# Substitutions in a minibinder against a staphylobilin-producing heme oxygenase

A proline sits in a loop of the target, a staphylobilin-producing heme oxygenase from Bacillaceae, and aromatic side chains from two helices of an 85-residue minibinder gather around it. All structures and binding effects described here are computed, not measured.

Target sequence: MYVVMNQLHVPAEGRDNVAGRFANSAEKMREVEGCLDFMFLQPAEDENYPVVLTKWESKEAYHNWIHSDAFKKAHQPRKENLDSSPTQSNKIFEYEVPHHL

Starting binder: SNMTKEEAIKILKENAKKLKKIIALGIINLDEFNEVFVDYFEAFEELKEHYKDNPENEEFQKLKKEYDEIAFQYYANFWFKNGFQ

The predicted pose of the binder on its target:
Amino acid sequence: MYVVMNQLHVPAEGRDNVAGRFANSAEKMREVEGCLDFMFLQPAEDENYPVVLTKWESKEAYHNWIHSDAFKKAHQPRKENLDSSPTQSNKIFEYEVPHHL
Amino acid sequence: SNMTKEEAIKILKENAKKLKKIIALGIINLDEFNEVFVDYFEAFEELKEHYKDNPENEEFQKLKKEYDEIAFQYYANFWFKNGFQ
Repeated sequence: MYVVMNQLHVPAEGRDNVAGRFANSAEKMREVEGCLDFMFLQPAEDENYPVVLTKWESKEAYHNWIHSDAFKKAHQPRKENLDSSPTQSNKIFEYEVPHHL
Repeated sequence: SNMTKEEAIKILKENAKKLKKIIALGIINLDEFNEVFVDYFEAFEELKEHYKDNPENEEFQKLKKEYDEIAFQYYANFWFKNGFQ
């Protein structure tokens, strides 16, 4: 089991906007081979940040998803798609999970 | 396309250095990362066109390997900006 947490550095006033961008993500992730779970986490305290959490059968399953043609086609780089997102920066944390339910 | 093979290679090498520095910082400025990566992506698409009849070329394969590694970091970070569509 492999967990990826993406901490999104979003000012408090932008957090509902960012959450809305993920409204359909759980449904889409059900179709992804080797994806075990998806969560969008809002901070309980304003000092913390939103987190996108994904669980995977393996590190390979996560890498296969990012490398997939379907993923790349859906997220093609374009200058016109550089609309102002409230997310200013991010940090990705990756974990092996030796103990779980 | 107006971009020559040599122009594409120059852009790829220059922007790979910038992207590696952004990645090495560990906290990615998404707007900066996207701006540099868009030009990098476009240069790589041009290079693929120049090598469409000879994709096994050693220089192309070295640049493609570097591109694929950097593109992984871009896609892993960029999807958070817009969610899954």

That proline is target Pro77. Nearby, the binder's third helix lays Trp79 and Phe80 against a largely hydrophobic surface, while binder Asp39 forms a salt bridge with target Lys79. Each step makes substitutions in the parent sequence, meaning the best design so far, and is judged against it.

## Step 1: p.Phe37Arg and p.Trp79Leu

With p.Phe37Arg and p.Trp79Leu, the design is predicted to bind worse. In the parent sequence, Phe37 in helix 2 rests on target Pro77, and Trp79 in helix 3 meets target Val52, Trp65, Phe71 and His75. The variant cannot be placed reliably on the target, so its contacts are unknown, and neither substitution can be blamed alone.

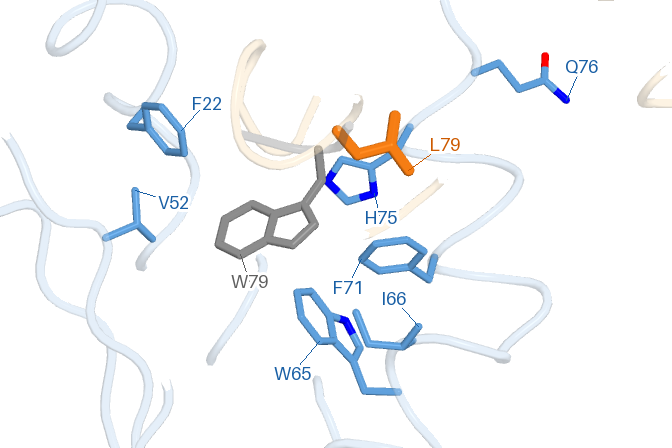
Binder p.Trp79Leu, with the old side chain gray, the new one orange, and target residues including Trp65 and Phe71 blue. In every panel, a dashed line is a polar contact in that particular model; some don't hold up in repeat predictions, and the text doesn't count them.

## Step 2: p.Tyr75Phe and p.Ala76Asp

Combining p.Tyr75Phe and p.Ala76Asp makes binding less likely, by the model. In helix 3, binder Tyr75 contacts target Phe71, Lys72, His75 and Pro77, while binder Ala76 lies against target Ile66. No dependable arrangement emerges for the variant. A charge beside isoleucine is plausibly costly, though the lost hydroxyl may also matter.

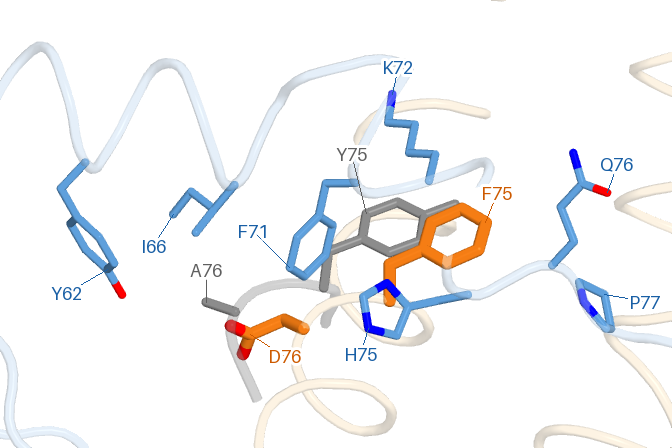
Binder p.Tyr75Phe and p.Ala76Asp near target Ile66, Phe71 and Pro77.

## Step 3: p.Tyr74Phe and p.Tyr75His

The modelled interface deteriorates with p.Tyr74Phe and p.Tyr75His. Both binder tyrosines originally touch target Pro77, and the variant's placement is uncertain. Histidine is smaller than tyrosine and may cover the proline less well, but its effect is not isolated.

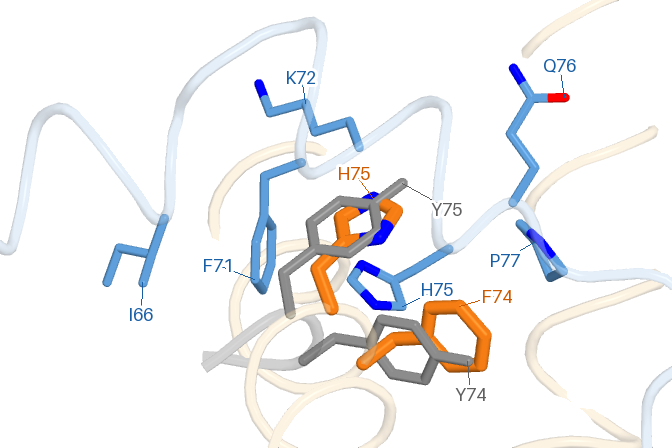
Binder p.Tyr74Phe and p.Tyr75His near target Phe71, Lys72 and Pro77.

## Step 4: p.Ala76His and p.Phe80Gln

The pair p.Ala76His and p.Phe80Gln is predicted to bind worse. Binder Ala76 adjoins target Ile66, and binder Phe80 reaches target Asn6, Leu8, Phe22 and Val52. The new contacts cannot be established, but crowding at position 76 or added polarity at 80 could disturb this mostly nonpolar patch.

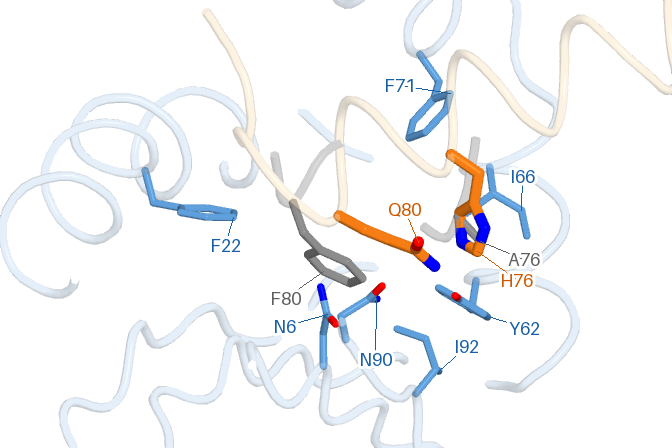
Binder p.Ala76His and p.Phe80Gln near target Phe22, Tyr62 and Ile66.

## Step 5: p.Phe41Leu

Predicted binding is about the same with p.Phe41Leu. Leucine in binder helix 2 still meets target Pro77, suggesting that this contact needs no aromatic ring. Elsewhere, binder Trp79 gains target Phe38 and Thr54, while binder Tyr75 loses target His75. The substitution is not kept.

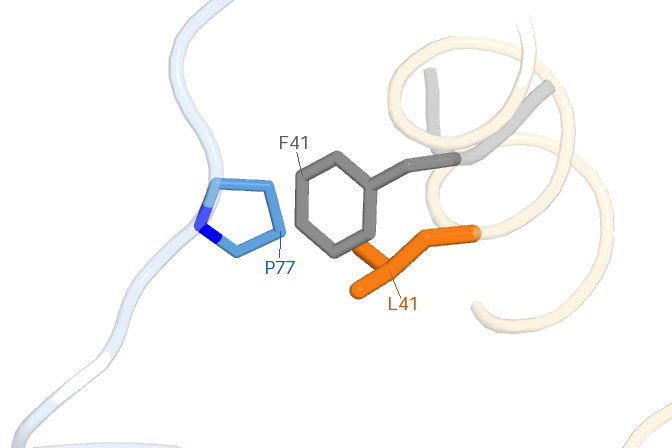
Binder p.Phe41Leu beside target Pro77.

## Step 6: p.Tyr74Leu and p.Phe84His

A design carrying p.Tyr74Leu and p.Phe84His is less likely to bind, by the model. Binder Tyr74 normally flanks target Pro77. Phe84, in the binder's terminal loop, lies against target Ser25, Lys28, Met29, Phe38 and Trp65, and its backbone hydrogen-bonds to that serine. Without a trustworthy structure for the variant, the cause stays open.

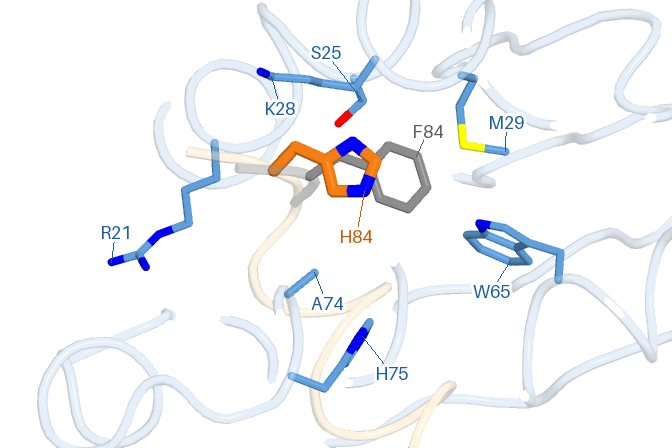
Binder p.Phe84His near target Ser25, Lys28 and Met29.

## Step 7: p.Tyr75Glu and p.Phe84Tyr

Together, p.Tyr75Glu and p.Phe84Tyr worsen predicted binding. The first replaces a ring beside target Phe71 and Pro77 with a carboxylate, and the second adds a hydroxyl to the ring near target Met29. Either could disrupt nonpolar packing, although the resulting complex is too uncertain to tell.

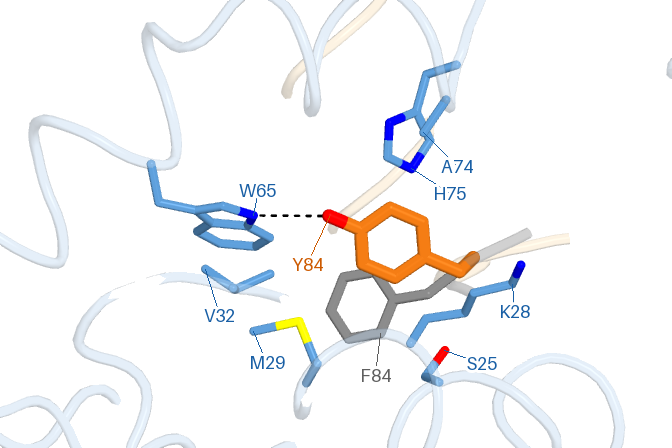
Binder p.Phe84Tyr near target Lys28, Met29 and Trp65.

## Step 8: p.Asn29Thr and p.Ala76Val

With p.Asn29Thr and p.Ala76Val, the modelled interface deteriorates. Binder loop residue Asn29 only grazes target Gln88 and Ser89, whereas binder Ala76 sits directly on target Ile66. The variant finds no convincing position. Valine is hydrophobic like alanine, so any cost at position 76 may come from its branched bulk or lower helix propensity.

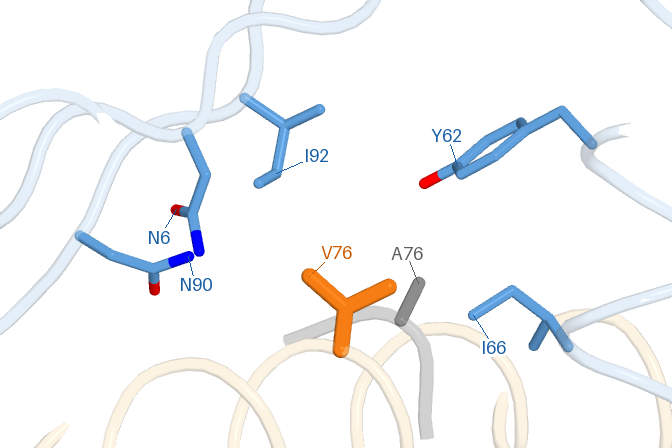
Binder p.Ala76Val near target Tyr62, Ile66 and Ile92.

## Step 9: p.Val38Ile and p.Phe80Leu

Introducing p.Val38Ile and p.Phe80Leu makes binding less likely, by the model. Binder Val38 in helix 2 fits against target Pro77, Arg78 and Lys79, and binder Phe80 occupies the patch around target Phe22. Both substitutions preserve hydrophobicity, which hints at a problem of shape, but no reliable new contacts confirm this.

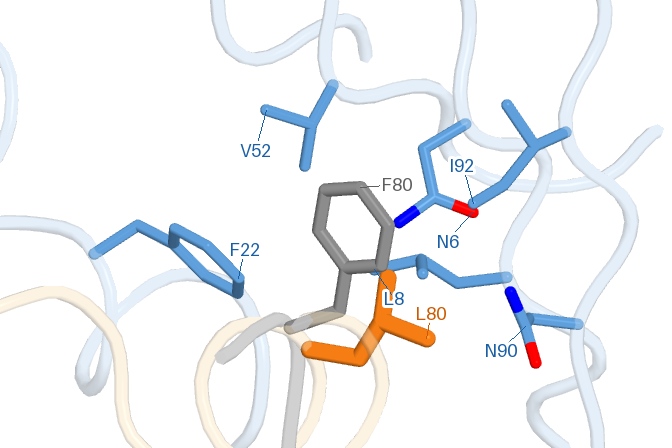
Binder p.Phe80Leu near target Leu8, Phe22 and Val52.

## Step 10: p.Asn29Pro and p.Asn77His

The design with p.Asn29Pro and p.Asn77His is predicted to bind better. In helix 3, binder His77 hydrogen-bonds to target Asn90 as asparagine does, adds a backbone bond to it, and leans on target Asn90 and Ile92. Binder Pro29 remains peripheral, but its neighbor Leu30 gains packing and a backbone-to-backbone hydrogen bond with target Gln88.

The imidazole may cover more of the target strand, and proline may steady the binder loop. Their contributions cannot be separated, and both enter the parent sequence.

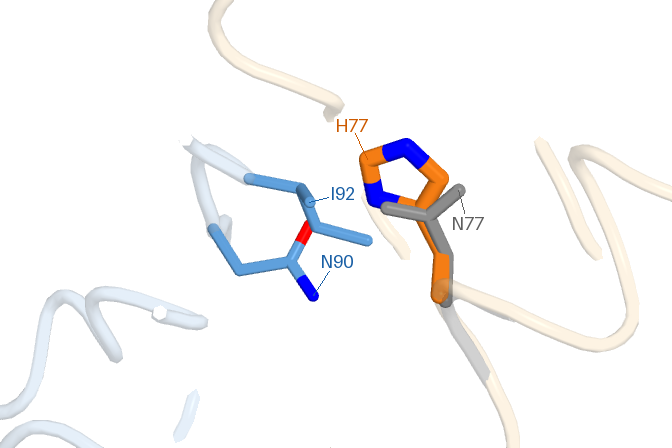
Binder p.Asn77His beside target Asn90 and Ile92.

## Step 11: p.Phe72Ser

The single substitution p.Phe72Ser worsens predicted binding. Phe72 in binder helix 3 spans target His63, Ile66 and His67, of which serine retains only His67. Binder Phe78 and Lys81 gain contact with target Leu82, and that lysine bonds to target Ser85, but these apparently do not make up for the ring's coverage of the target helix.

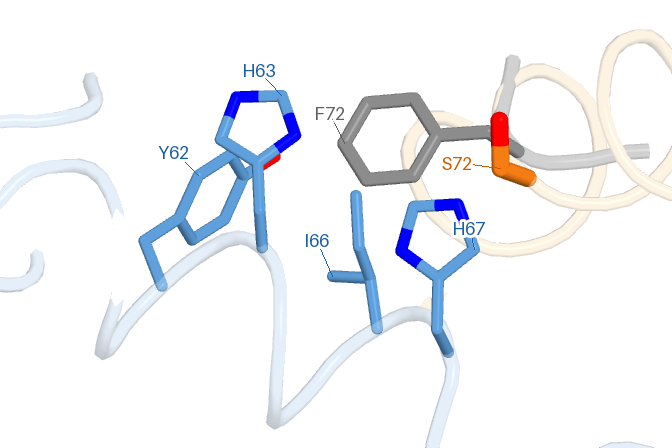
Binder p.Phe72Ser near target His63, Ile66 and His67.

## Step 12: p.Trp79Gly and p.Phe84His

The modelled interface improves with p.Trp79Gly and p.Phe84His, and both are carried forward. The binder gives up tryptophan packing against target Trp65, Phe71 and His75, along with Phe84's contacts around target Lys28 and Met29. Instead, binder Gly79 and His84 each make a backbone hydrogen bond to target His75, and binder Phe80 gains target Trp65.

Removing bulk may let the backbone settle against the target histidine, although the contacts only partly explain the gain. Since p.Phe84His also appears in the unfavorable pair of step 6, its value may depend on its surroundings.

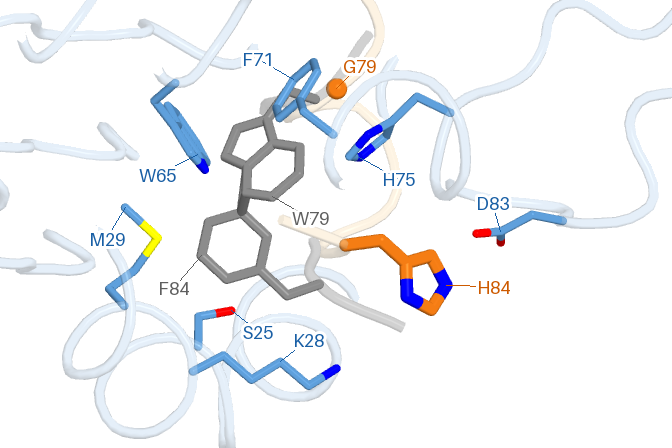
Binder p.Trp79Gly and p.Phe84His near target Trp65, Phe71 and His75.

## Step 13: p.Phe80Val

With p.Phe80Val, binding is about as likely as before, by the model. Valine keeps target Val52 and Trp65 but loses target Phe22 and Thr54. A smaller hydrophobic residue therefore seems adequate in this background, which cautions against blaming leucine alone in step 9. The parent sequence retains Phe80.

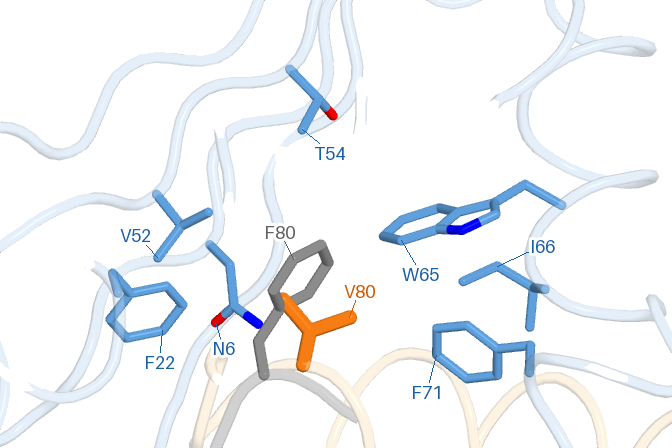
Binder p.Phe80Val near target Phe22, Val52 and Trp65.

## Step 14: p.Phe41Tyr

The substitution p.Phe41Tyr leaves predicted binding essentially unchanged and is not adopted. Tyrosine rests on target Pro77 just as phenylalanine and leucine do, so the position appears to accept varied sources of nonpolar surface.

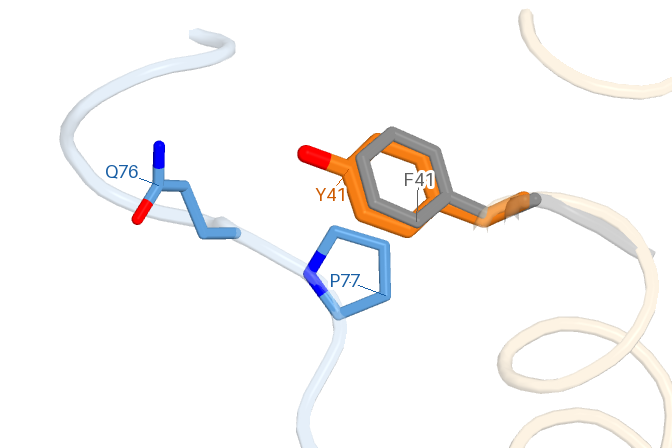
Binder p.Phe41Tyr beside target Gln76 and Pro77.

## Step 15: p.Phe41Tyr and p.Ala76Leu

Pairing p.Phe41Tyr with p.Ala76Leu gives a design predicted to bind far worse. Binder Tyr41 still meets target Pro77 and is neutral alone, which points to the leucine. In the parent sequence, Ala76 only brushes target Asn6, Tyr62, Ile66 and Ile92. Leucine presses against target Tyr62 and Ile92, while binder Tyr75 loses target Pro77. The larger side chain probably wedges helix 3 out of position, so added local contact can cost more than it brings.

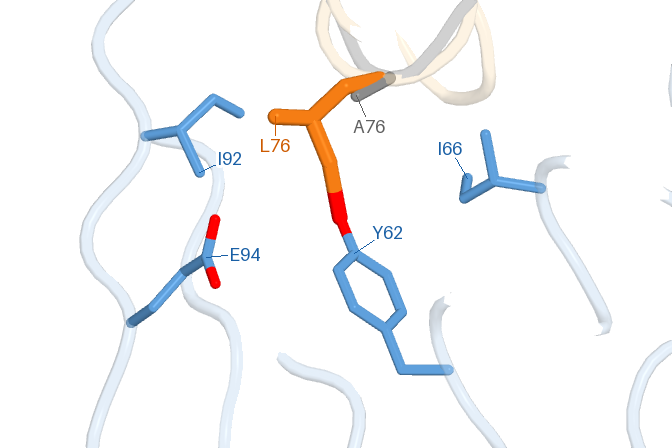
Binder p.Ala76Leu near target Tyr62, Ile66 and Ile92.

## Step 16: p.Ile27His

With p.Ile27His, the design is more likely to bind, by the model, and the substitution is kept. Binder loop residue Ile27 lies against target His9 and Lys91, whereas histidine only skims these and target Ser89 and Asn90. Farther away, binder Phe80 gains target Phe71, and binder Lys81 hydrogen-bonds to the backbone of target Ser85 and Thr87. Local contacts do not explain the improvement, which may reflect a shift in how the binder sits.

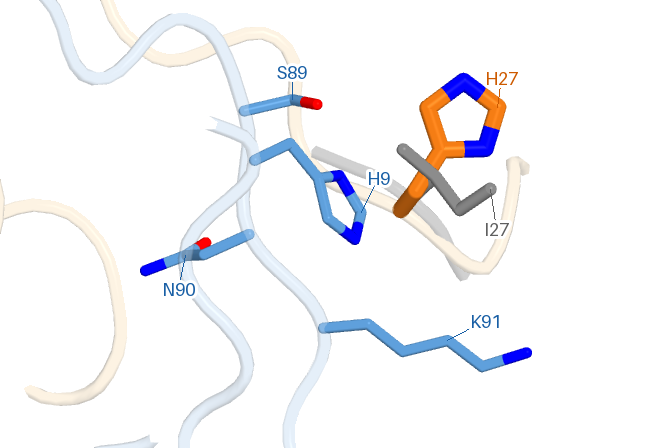
Binder p.Ile27His near target His9, Asn90 and Lys91.

## The design with p.Ile27His, p.Asn29Pro, p.Asn77His, p.Trp79Gly and p.Phe84His

The best design of the series combines steps 10, 12 and 16. It is predicted to bind far better than the starting binder, and its interface is modelled with confidence.

Final binder: SNMTKEEAIKILKENAKKLKKIIALGHIPLDEFNEVFVDYFEAFEELKEHYKDNPENEEFQKLKKEYDEIAFQYYAHFGFKNGHQ

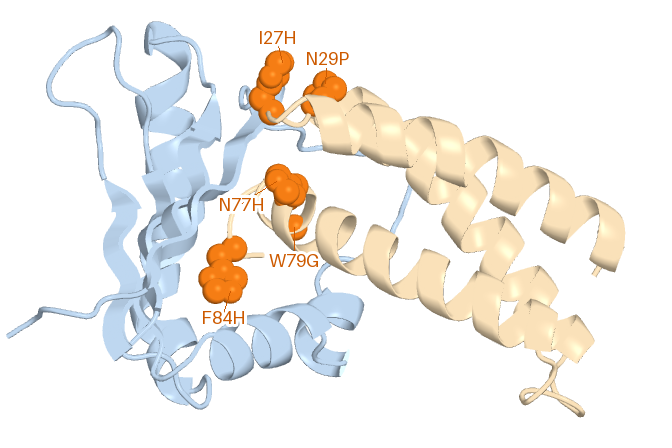
The whole final complex, with the target pale blue, the binder pale orange, and side chains that differ from the start as orange spheres.

## What this target wants from a binder

The predictions favor a nonpolar enclosure for target Pro77, built from binder Phe37, Val38, Phe41, Tyr74 and Tyr75, with binder Asp39 pairing with target Lys79 alongside. Position 41 also accepts leucine or tyrosine. Binder position 72 favors a broad ring over serine against the target helix bearing Ile66. Position 80 suits a hydrophobic side chain facing target Val52 and Trp65, with valine sufficient in the background tested.

Along the target strand, the favored design pairs the backbones of binder Ile28 and Leu30 with target Asn90 and Gln88, accompanied by binder His27, Pro29 and His77. Binder Gly79 and His84 are favored as a pair. In the final complex, the glycine bonds to target His75, while the histidine lies against target Ser25, Lys28 and Met29.

The predictions argue most strongly against bulk at binder position 76, where every variant replacing alanine fares worse, though only leucine's effect can be singled out. With less certainty, they also discourage replacing binder Tyr75 or placing charged or polar side chains at binder positions 37 and 80.